A leucine in a surface loop marks this site on the 29-kDa galactose-binding lectin of the earthworm Lumbricus terrestris, and the starting nanobody meets it with two aromatic rings.

Target sequence: MKPKFFYIKSELNGKVLDIEGQNPAPGSKIITWDQKKGPTAVNQLWYTDQQGVIRSKLNDFAIDASHEQIETQPFDPNNPKRAWIVSGNTIAQLSDRDIVLDIIKSDKEAGAHICAWKQHGGPNQKFIIESE

Starting nanobody: QVQLVESGGGLVQAGASLRLSCAASGSIDSIRLIYVGWYRQAPGKQRELVAAITARNNKANYADSVKGRFTISRDRAKNMVYLQMNSLKPEDTAVYYCNFGYIDEDEFKRSWGQGTQVTVSS

In silico complex, binder last:
Amino acid sequence: MKPKFFYIKSELNGKVLDIEGQNPAPGSKIITWDQKKGPTAVNQLWYTDQQGVIRSKLNDFAIDASHEQIETQPFDPNNPKRAWIVSGNTIAQLSDRDIVLDIIKSDKEAGAHICAWKQHGGPNQKFIIESE
Amino acid sequence: QVQLVESGGGLVQAGASLRLSCAASGSIDSIRLIYVGWYRQAPGKQRELVAAITARNNKANYADSVKGRFTISRDRAKNMVYLQMNSLKPEDTAVYYCNFGYIDEDEFKRSWGQGTQVTVSS
């Protein structure tokens, strides 16, 4: 079955989660960036695997929150910091739904940094899933 | 459609060097390359990326386990990608796969080779 691809769009700034530089290597930064259309948007497209974990279309890597700035890393089922799911209007850690992705300091500009943070309901923690 | 064929694997002793080659063919002149890379898979383990070059800026990136020992390079004129593997360890034993991520006919695609076995004896 072919996965359905989607953008993860911030309610704060209207920008989408983007793998910086279209870089397929582990440790590549995930930032907010202006939405792209067409096949070059591959680094802004995600899908959910059979466990609901978000993976990148670019290379099947997962979102990793081991550092303050989130990055791509190979999925590791034994690492809860690499398992993120769509949970309502948040992107939440599978093992602890109170931990969500958070645009640091509510930065509205392109290139904004994203971290994992305790859910507080602010617009910098709200995301829209937009089908490709 | 891009076809990839790896070569250069073999059986070597720890500390030796090998150079893997990846030949790309098919509709190579009509694609927009996004990245090229080398993955490896040891028995019972998941396939892991060891090195990649992003086509946009030609920047090489490496897994921590091979950094300083492996070098990825490409020859665009010959449609070749190489992995120079120095100071080989038994832990490097795996099937090595070449991988291209590219745009063809307005669609992002990934192509894989069949793999080449590298075995490092202690």
């Amino acid at each position: 079955m072919k996965p359905k691809f989607f953008y993860i769009k911030s309610e704060l700034n209207g920008k989408v989660l983007d793998i910086e530089g279209q870089n397929p290597a582990p440790g590549s930064k995930i930032i907010t960036w202006d939405q792209k259309k067409g096949p070059t948007a591959v680094n802004q497209l995600w899908y959910t695997d059979q466990q609901g974990v978000i993976r990148s279309k670019l290379n099947d890597f997962a979102i990793d929150a081991s550092h303050e700035q989130i990055e791509t890393q190979p999925f590791d089922p034994n690492n809860p910091k690499r398992a993120w799911i769509v949970s309502g209007n948040t992107i939440a850690q599978l093992s602890d739904r109170d931990i969500v992705l958070d645009i640091i300091k509510s930065d509205k500009e392109a290139g904004a940094h994203i971290c994992a943070w305790k859910q507080h309901g602010g617009p910098n923690q709200k995301f829209i899933i937009e089908s490709e | 459609q891009v076809q990839l064929v790896e070569s250069g694997g073999g059986l070597v002793q720890a500390g030796a060097s090998l150079r893997l080659s990846c030949a790309a063919s098919g509709s190579i002149d009509s694609i927009r390359l996004i990245y090229v890379g080398w993955y490896r898979q040891a028995p019972g383990k998941q396939r892991e990326l060891v090195a990649a070059i992003t086509a946009r800026n030609n920047k090489a990136n490496y897994a921590d386990s091979v950094k300083g020992r492996f070098t990825i390079s490409r020859d665009r004129a010959k449609n070749m990608v190489y992995l120079q593997m120095n100071s080989l360890k038994p832990e490097d034993t795996a099937v090595y796969y070449c991988n291209f991520g590219y745009i063809d006919e307005d669609e992002f695609k990934r192509s894989w080779g069949q793999g080449t076995q590298v075995t490092v004896s202690s």

Numbering is sequential along each chain rather than by an antibody scheme. The leucine is the target's Leu58, and the rings are the binder's Tyr35 in CDR1 and Phe108 in CDR3. CDR2 faces the target loop from Gly21 to Pro26. All structures and effects on binding here are computed predictions, not measurements. Each trial makes one or more swaps in the template, the best design so far.

## Trial 1: N61S

The binder's Asn61, in CDR2, hydrogen-bonds to target Asn23 and rests against Ala25. In the model, N61S seems favorable to binding, and the variant becomes the template. Serine keeps the hydrogen bond and gives up the Ala25 contact, so a smaller side chain probably fits more easily beside this loop.

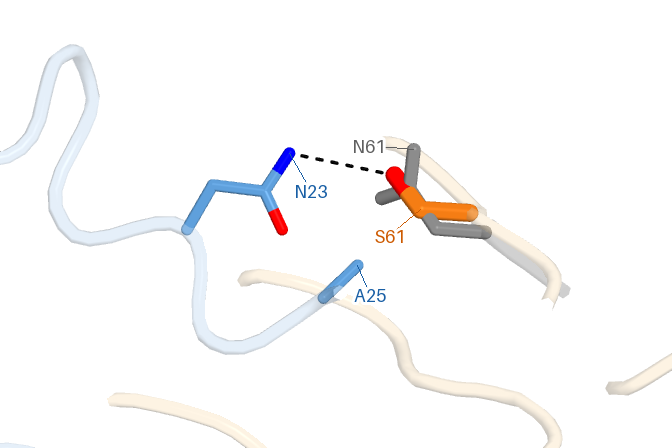
N61S beside target Asn23 and Ala25, with the old side chain gray, the new one orange and target residues blue. Only one of the repeated predictions is pictured each time, with dashes for its possible hydrogen bonds; the discussion ignores those that don't recur across predictions.

## Trial 2: I103L/E107D

In CDR3, Ile103 lies against target Pro39 and Thr40, while Glu107 forms a salt bridge with target Lys2. As far as predicted binding goes, I103L/E107D is detrimental. Both new residues keep those partners, so the contacts do not explain the loss.

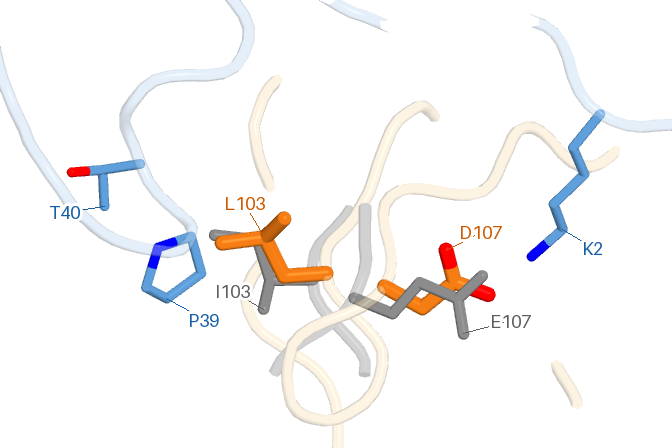
I103L/E107D with target Lys2, Pro39 and Thr40.

## Trial 3: E107L

This swap puts a hydrophobic side chain in place of the acid that pairs with target Lys2. It would seem that E107L leaves predicted affinity lower. Leucine finds no lasting contact, and the binder sits in a different pose. The salt bridge may help to orient CDR3.

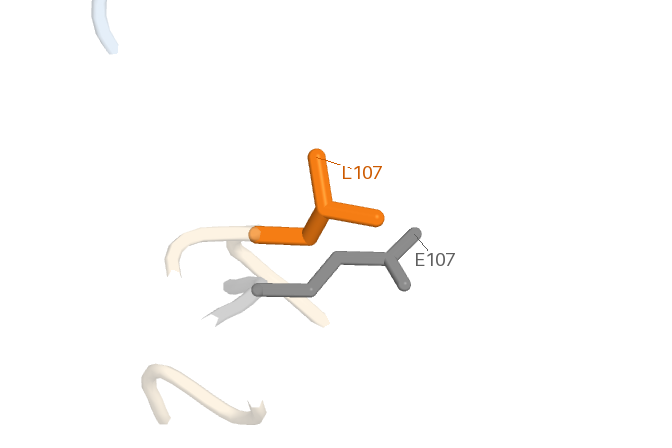
E107L, with the old binder laid onto the new pose.

## Trial 4: D106N/E107G/F108I

Along CDR3, Asp106 grazes target Pro39, Glu107 pairs with target Lys2, and Phe108 covers target Val42 and Leu58. D106N/E107G/F108I is predicted to disfavor binding strongly. The variant cannot be placed on the target with confidence. Two charges and a ring disappear together, so the cause is unresolved.

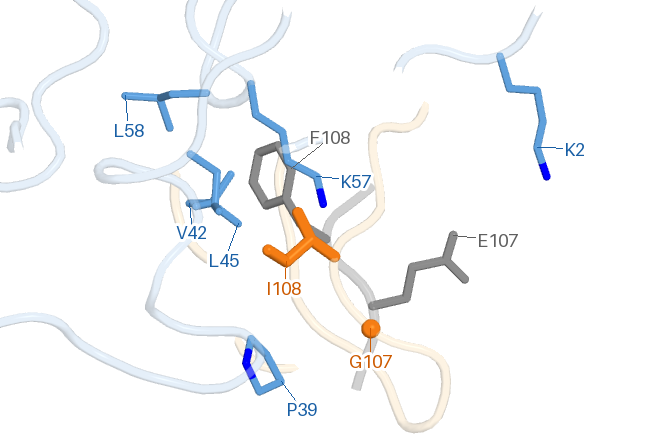
F108I/E107G with target Lys2, Pro39, Val42, Leu45, Lys57 and Leu58.

## Trial 5: R56H/F108Y

Arg56 of CDR2 leans on target Gln22 and hydrogen-bonds to it, close to the like charge of target Lys36. The binder's Phe108 covers target Val42 and Leu58. R56H/F108Y leaves the design a stronger predicted binder, and both swaps enter the template.

His56 touches target Gly21 and Gln22 and hydrogen-bonds to the Gly21 backbone. Tyr108 adds contact with target Lys57 and a hydrogen bond to the Leu58 backbone, while the binder's Tyr35 loses its own bond there. Relief of charge repulsion may contribute, but neither swap is tested alone.

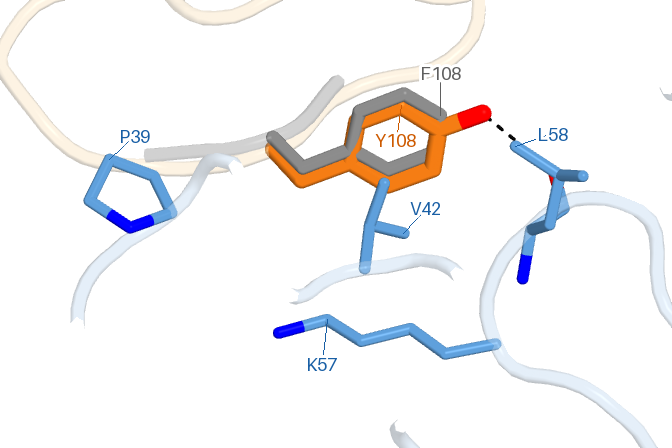
F108Y with target Pro39, Val42, Lys57 and Leu58.

## Trial 6: H56I

The binder's His56 sits against target Gly21 and Gln22, bonded to the glycine's backbone. It seems that H56I, placed in the template, is inconsequential for predicted binding, and histidine stays. Isoleucine only brushes both residues. The hydrogen bond therefore looks dispensable, and any benefit at this position may come from removing arginine.

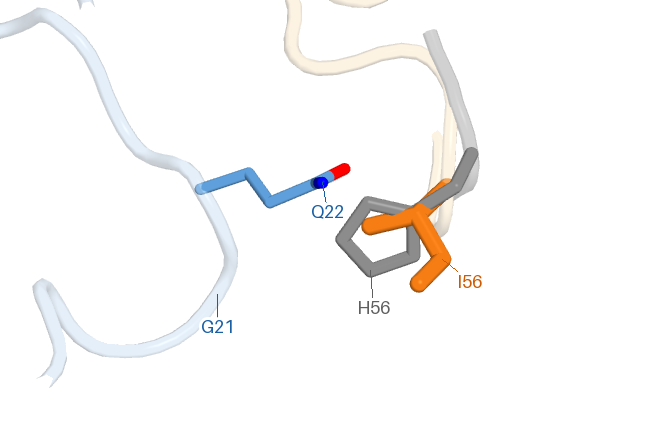
H56I with target Gly21 and Gln22.

## Trial 7: R32E/N58G

Arg32 in CDR1 rests on target Thr40, and the binder's Asn58 in CDR2 has no stable target contact. For modelled binding, R32E/N58G is neutral, so the template is unchanged. Glu32 scarcely reaches Thr40 and Gly58 finds no partner, which suggests that both positions are peripheral.

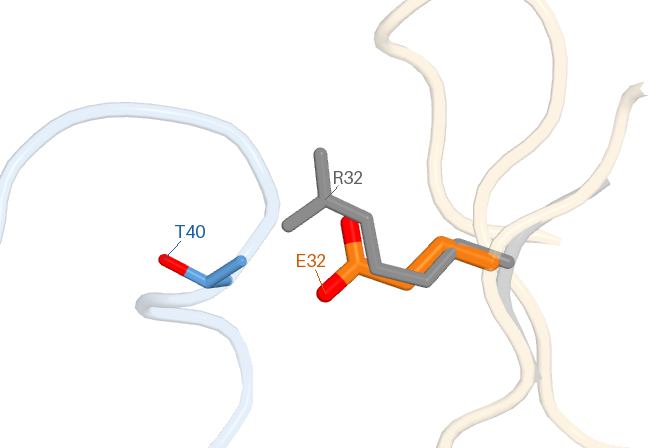
R32E with target Thr40.

## Trial 8: D106E/Y108F/R110A

In CDR3, Asp106 grazes target Pro39, and Tyr108 covers target Val42, Lys57 and Leu58, bonding to the leucine's backbone. The binder's Arg110 lies along target Asn59 and forms a salt bridge with Asp60. D106E/Y108F/R110A would seem to leave computed affinity far lower. No reliable pose emerges. Loss of the salt bridge is a plausible cause, though the swaps are not separated.

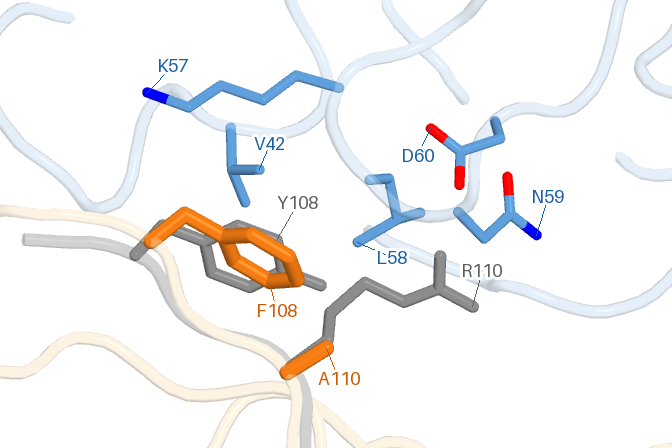
Y108F/R110A laid onto the earlier design's pose, with target Val42, Lys57, Leu58, Asn59 and Asp60.

## Trial 9: T54V/D106T/Y108V

Thr54 of CDR2 touches target Gln22. In CDR3, Asp106 skims target Pro39 and Tyr108 spans the target's Leu58 patch. T54V/D106T/Y108V heavily disfavors binding in the prediction. The binder's placement is again uncertain. Valine is probably too short to stand in for the ring at 108, but the other swaps may share the blame.

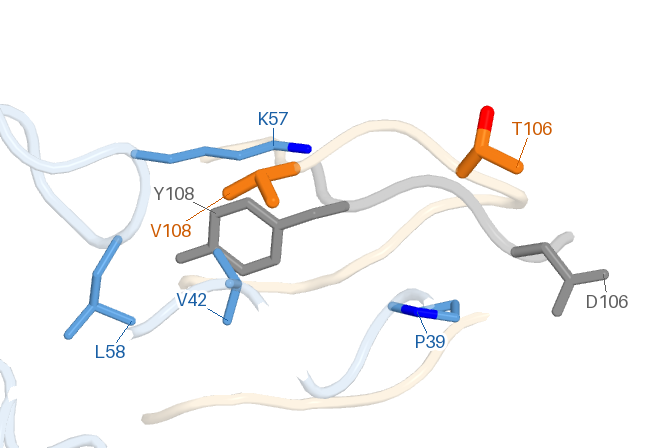
Y108V/D106T with target Pro39, Val42, Lys57 and Leu58.

## Trial 10: T54Y

Here a large ring replaces the binder's small threonine beside target Gln22. T54Y is expected to leave the design a weaker binder. Tyrosine spreads over target Gln22, Asn23 and Pro24 and hydrogen-bonds to the Gly21 backbone. Elsewhere the binder gains contacts with target Asn59 and Phe61, but its Ile34, Tyr35 and Leu49 let go of target Gln22, Leu58 and Pro24, respectively. The added bulk appears to disturb packing across the interface.

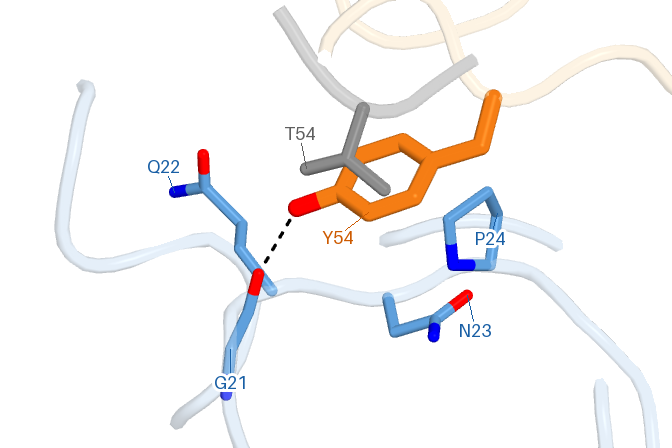
T54Y with target Gly21, Gln22, Asn23 and Pro24.

## Trial 11: R32E

The charge reversal at the binder's Arg32, which rests on target Thr40, now comes alone. In the template, R32E seems inconsequential for computed binding and is not kept. Glutamate again hardly meets Thr40, so neither that contact nor the positive charge appears important.

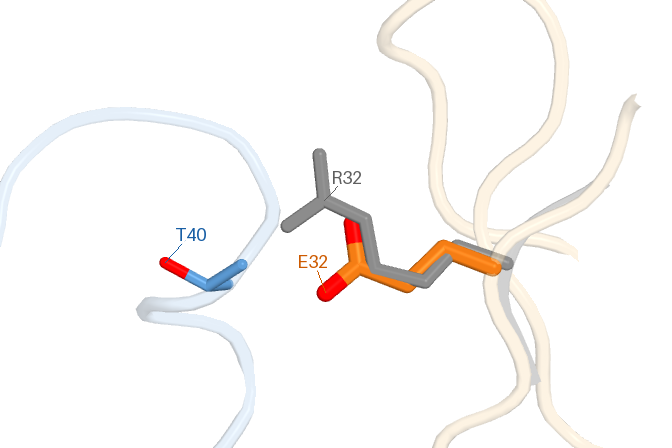
R32E beside target Thr40.

## Trial 12: Y35L

Tyr35 of CDR1 touches both Pro24 and Leu58, bridging two target loops. As far as predicted binding goes, Y35L is severely detrimental. Leucine still reaches both residues, but the binder's Ile34 and Leu49 lose target Gln22 and Pro24, and its His56 loses the bond to target Gly21. The flat ring probably sets a spacing on which other contacts depend.

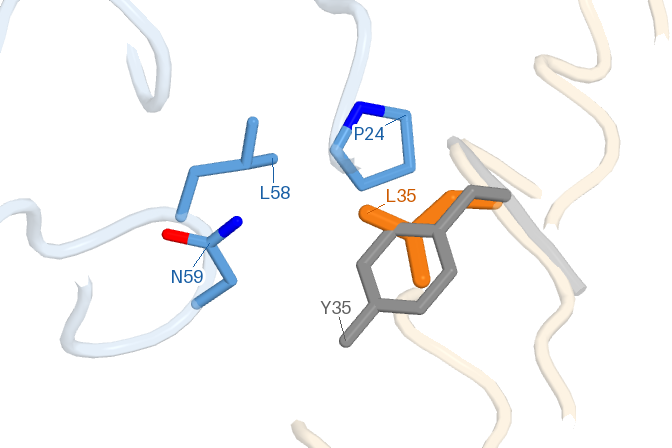
Y35L with target Pro24, Leu58 and Asn59.

## Trial 13: N58G/S61G/G101A

The binder's Ser61 hydrogen-bonds to target Asn23, while its Asn58 and the CDR3 residue Gly101 make no persistent target contact. It would seem that N58G/S61G/G101A leaves predicted affinity higher, and all three swaps join the template.

Gly61 only grazes target Ala25, and the other two positions remain without partners. Framework Leu49 trades target Pro24 and Pro26 for Phe61, and the binder's Ile34 leaves target Gln22. Extra room at position 61 may let the binder settle differently, or Ala101 may stiffen CDR3. The trial cannot distinguish these.

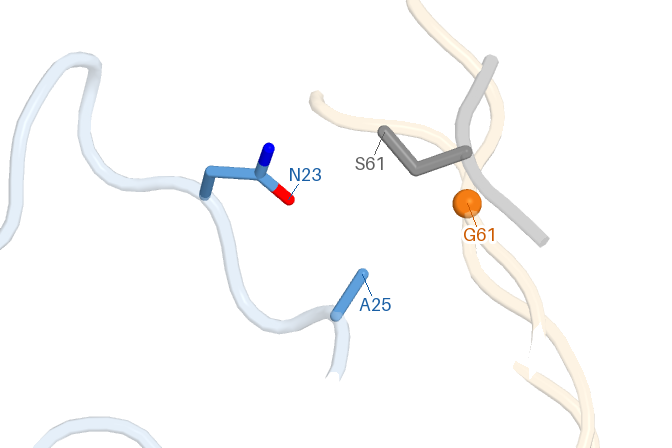
S61G with target Asn23 and Ala25.

## Trial 14: A52G/Y108W

Ala52 of CDR2 sets its methyl against target Pro24, and the binder's Tyr108 covers the target's Leu58 patch and bonds to its backbone. A52G/Y108W sharply disfavors modelled binding. Gly52 loses Pro24, while tryptophan keeps the packing without the hydrogen bond. The binder's Tyr35 regains its bond to Leu58, but its His56 loses the bond to target Gly21 and its Arg110 comes off target Asn59. A gap at 52, crowding at 108, or both could be responsible.

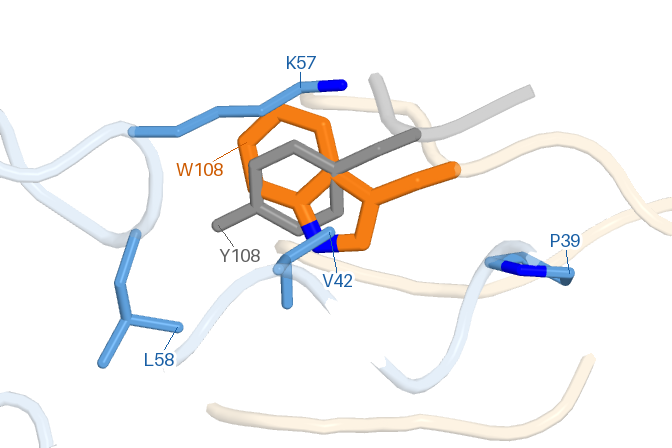
Y108W with target Pro39, Val42, Lys57 and Leu58.

## Trial 15: G58N/Y108F

Both swaps restore starting residues. The binder's Gly58 has no regular partner, while its Tyr108 covers the patch and bonds to target Leu58. G58N/Y108F leaves an about equally good predicted binder, and the template stands.

Asn58 stays free, and Phe108 keeps target Val42, Lys57 and Leu58. The binder's Tyr35 takes over the backbone bond, which may offset the missing hydroxyl. Its Ile34 and Leu49 also regain target Gln22 and Pro26, while Arg110 leaves target Asn59. This tolerance hints that the loss in trial 8 owes more to R110A or D106E.

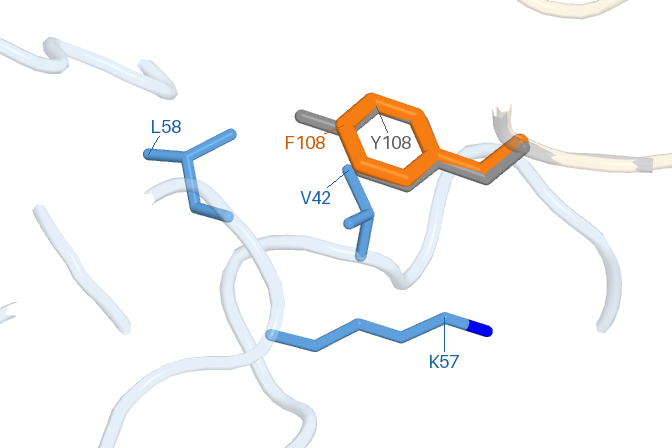
Y108F with target Val42, Lys57 and Leu58.

## Trial 16: G61M

The binder's Gly61 makes only glancing contact with target Ala25. Placed in the template, G61M seems highly unfavorable to predicted binding. Methionine presses on target Asn23 and Ala25, and new contacts appear at target Gln22, Pro24 and Phe75. However, the binder's Leu49 loses target Phe61, and its His56 loses the bond to target Gly21. A long side chain here probably wedges the surfaces out of alignment.

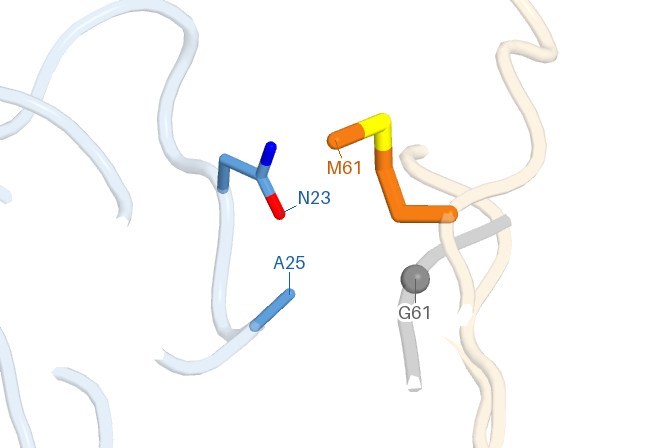
G61M with target Asn23 and Ala25.

## What this target wants

The best design is the template from trial 13, predicted to bind far better than the start. Relative to that start, it carries R56H/N58G/N61G/G101A/F108Y.

Final sequence: QVQLVESGGGLVQAGASLRLSCAASGSIDSIRLIYVGWYRQAPGKQRELVAAITAHNGKAGYADSVKGRFTISRDRAKNMVYLQMNSLKPEDTAVYYCNFAYIDEDEYKRSWGQGTQVTVSS

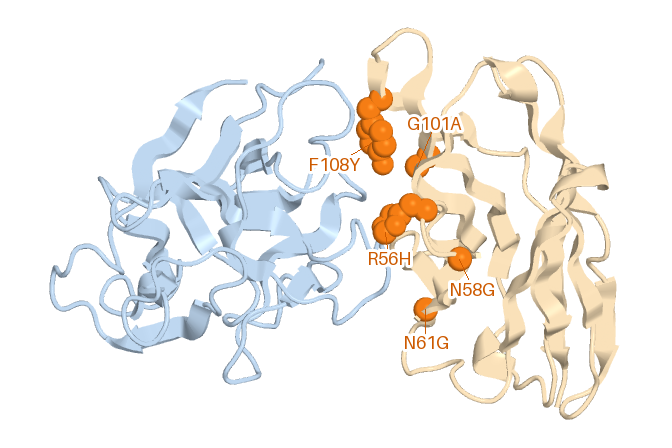
The whole final complex, with the target pale blue, the binder pale orange and side chains that differ from the start as orange spheres.

The predictions favor two aromatic rings around target Leu58. The clearest case is the binder's Tyr35, where leucine is a poor substitute. Binder position 108 accepts tyrosine or phenylalanine. Variants with isoleucine, valine or tryptophan there fare far worse, though each carries other swaps.

They also favor keeping CDR3's charge pairs, Glu107 with target Lys2 and Arg110 with target Asp60, although only position 107 is tested alone. Evidence from combined swaps likewise argues for leaving the binder's Ile103 on target Pro39 and Thr40, and its Ala52 on target Pro24.

Against the target's Gly21 to Pro26 loop, the predictions favor compact side chains: glycine or serine at binder position 61, and threonine at 54. Position 56 accepts histidine or isoleucine, and positions 32 and 58 tolerate the swaps tried. Bulk at 54 or 61 is best avoided, since it adds local contacts yet lowers predicted binding.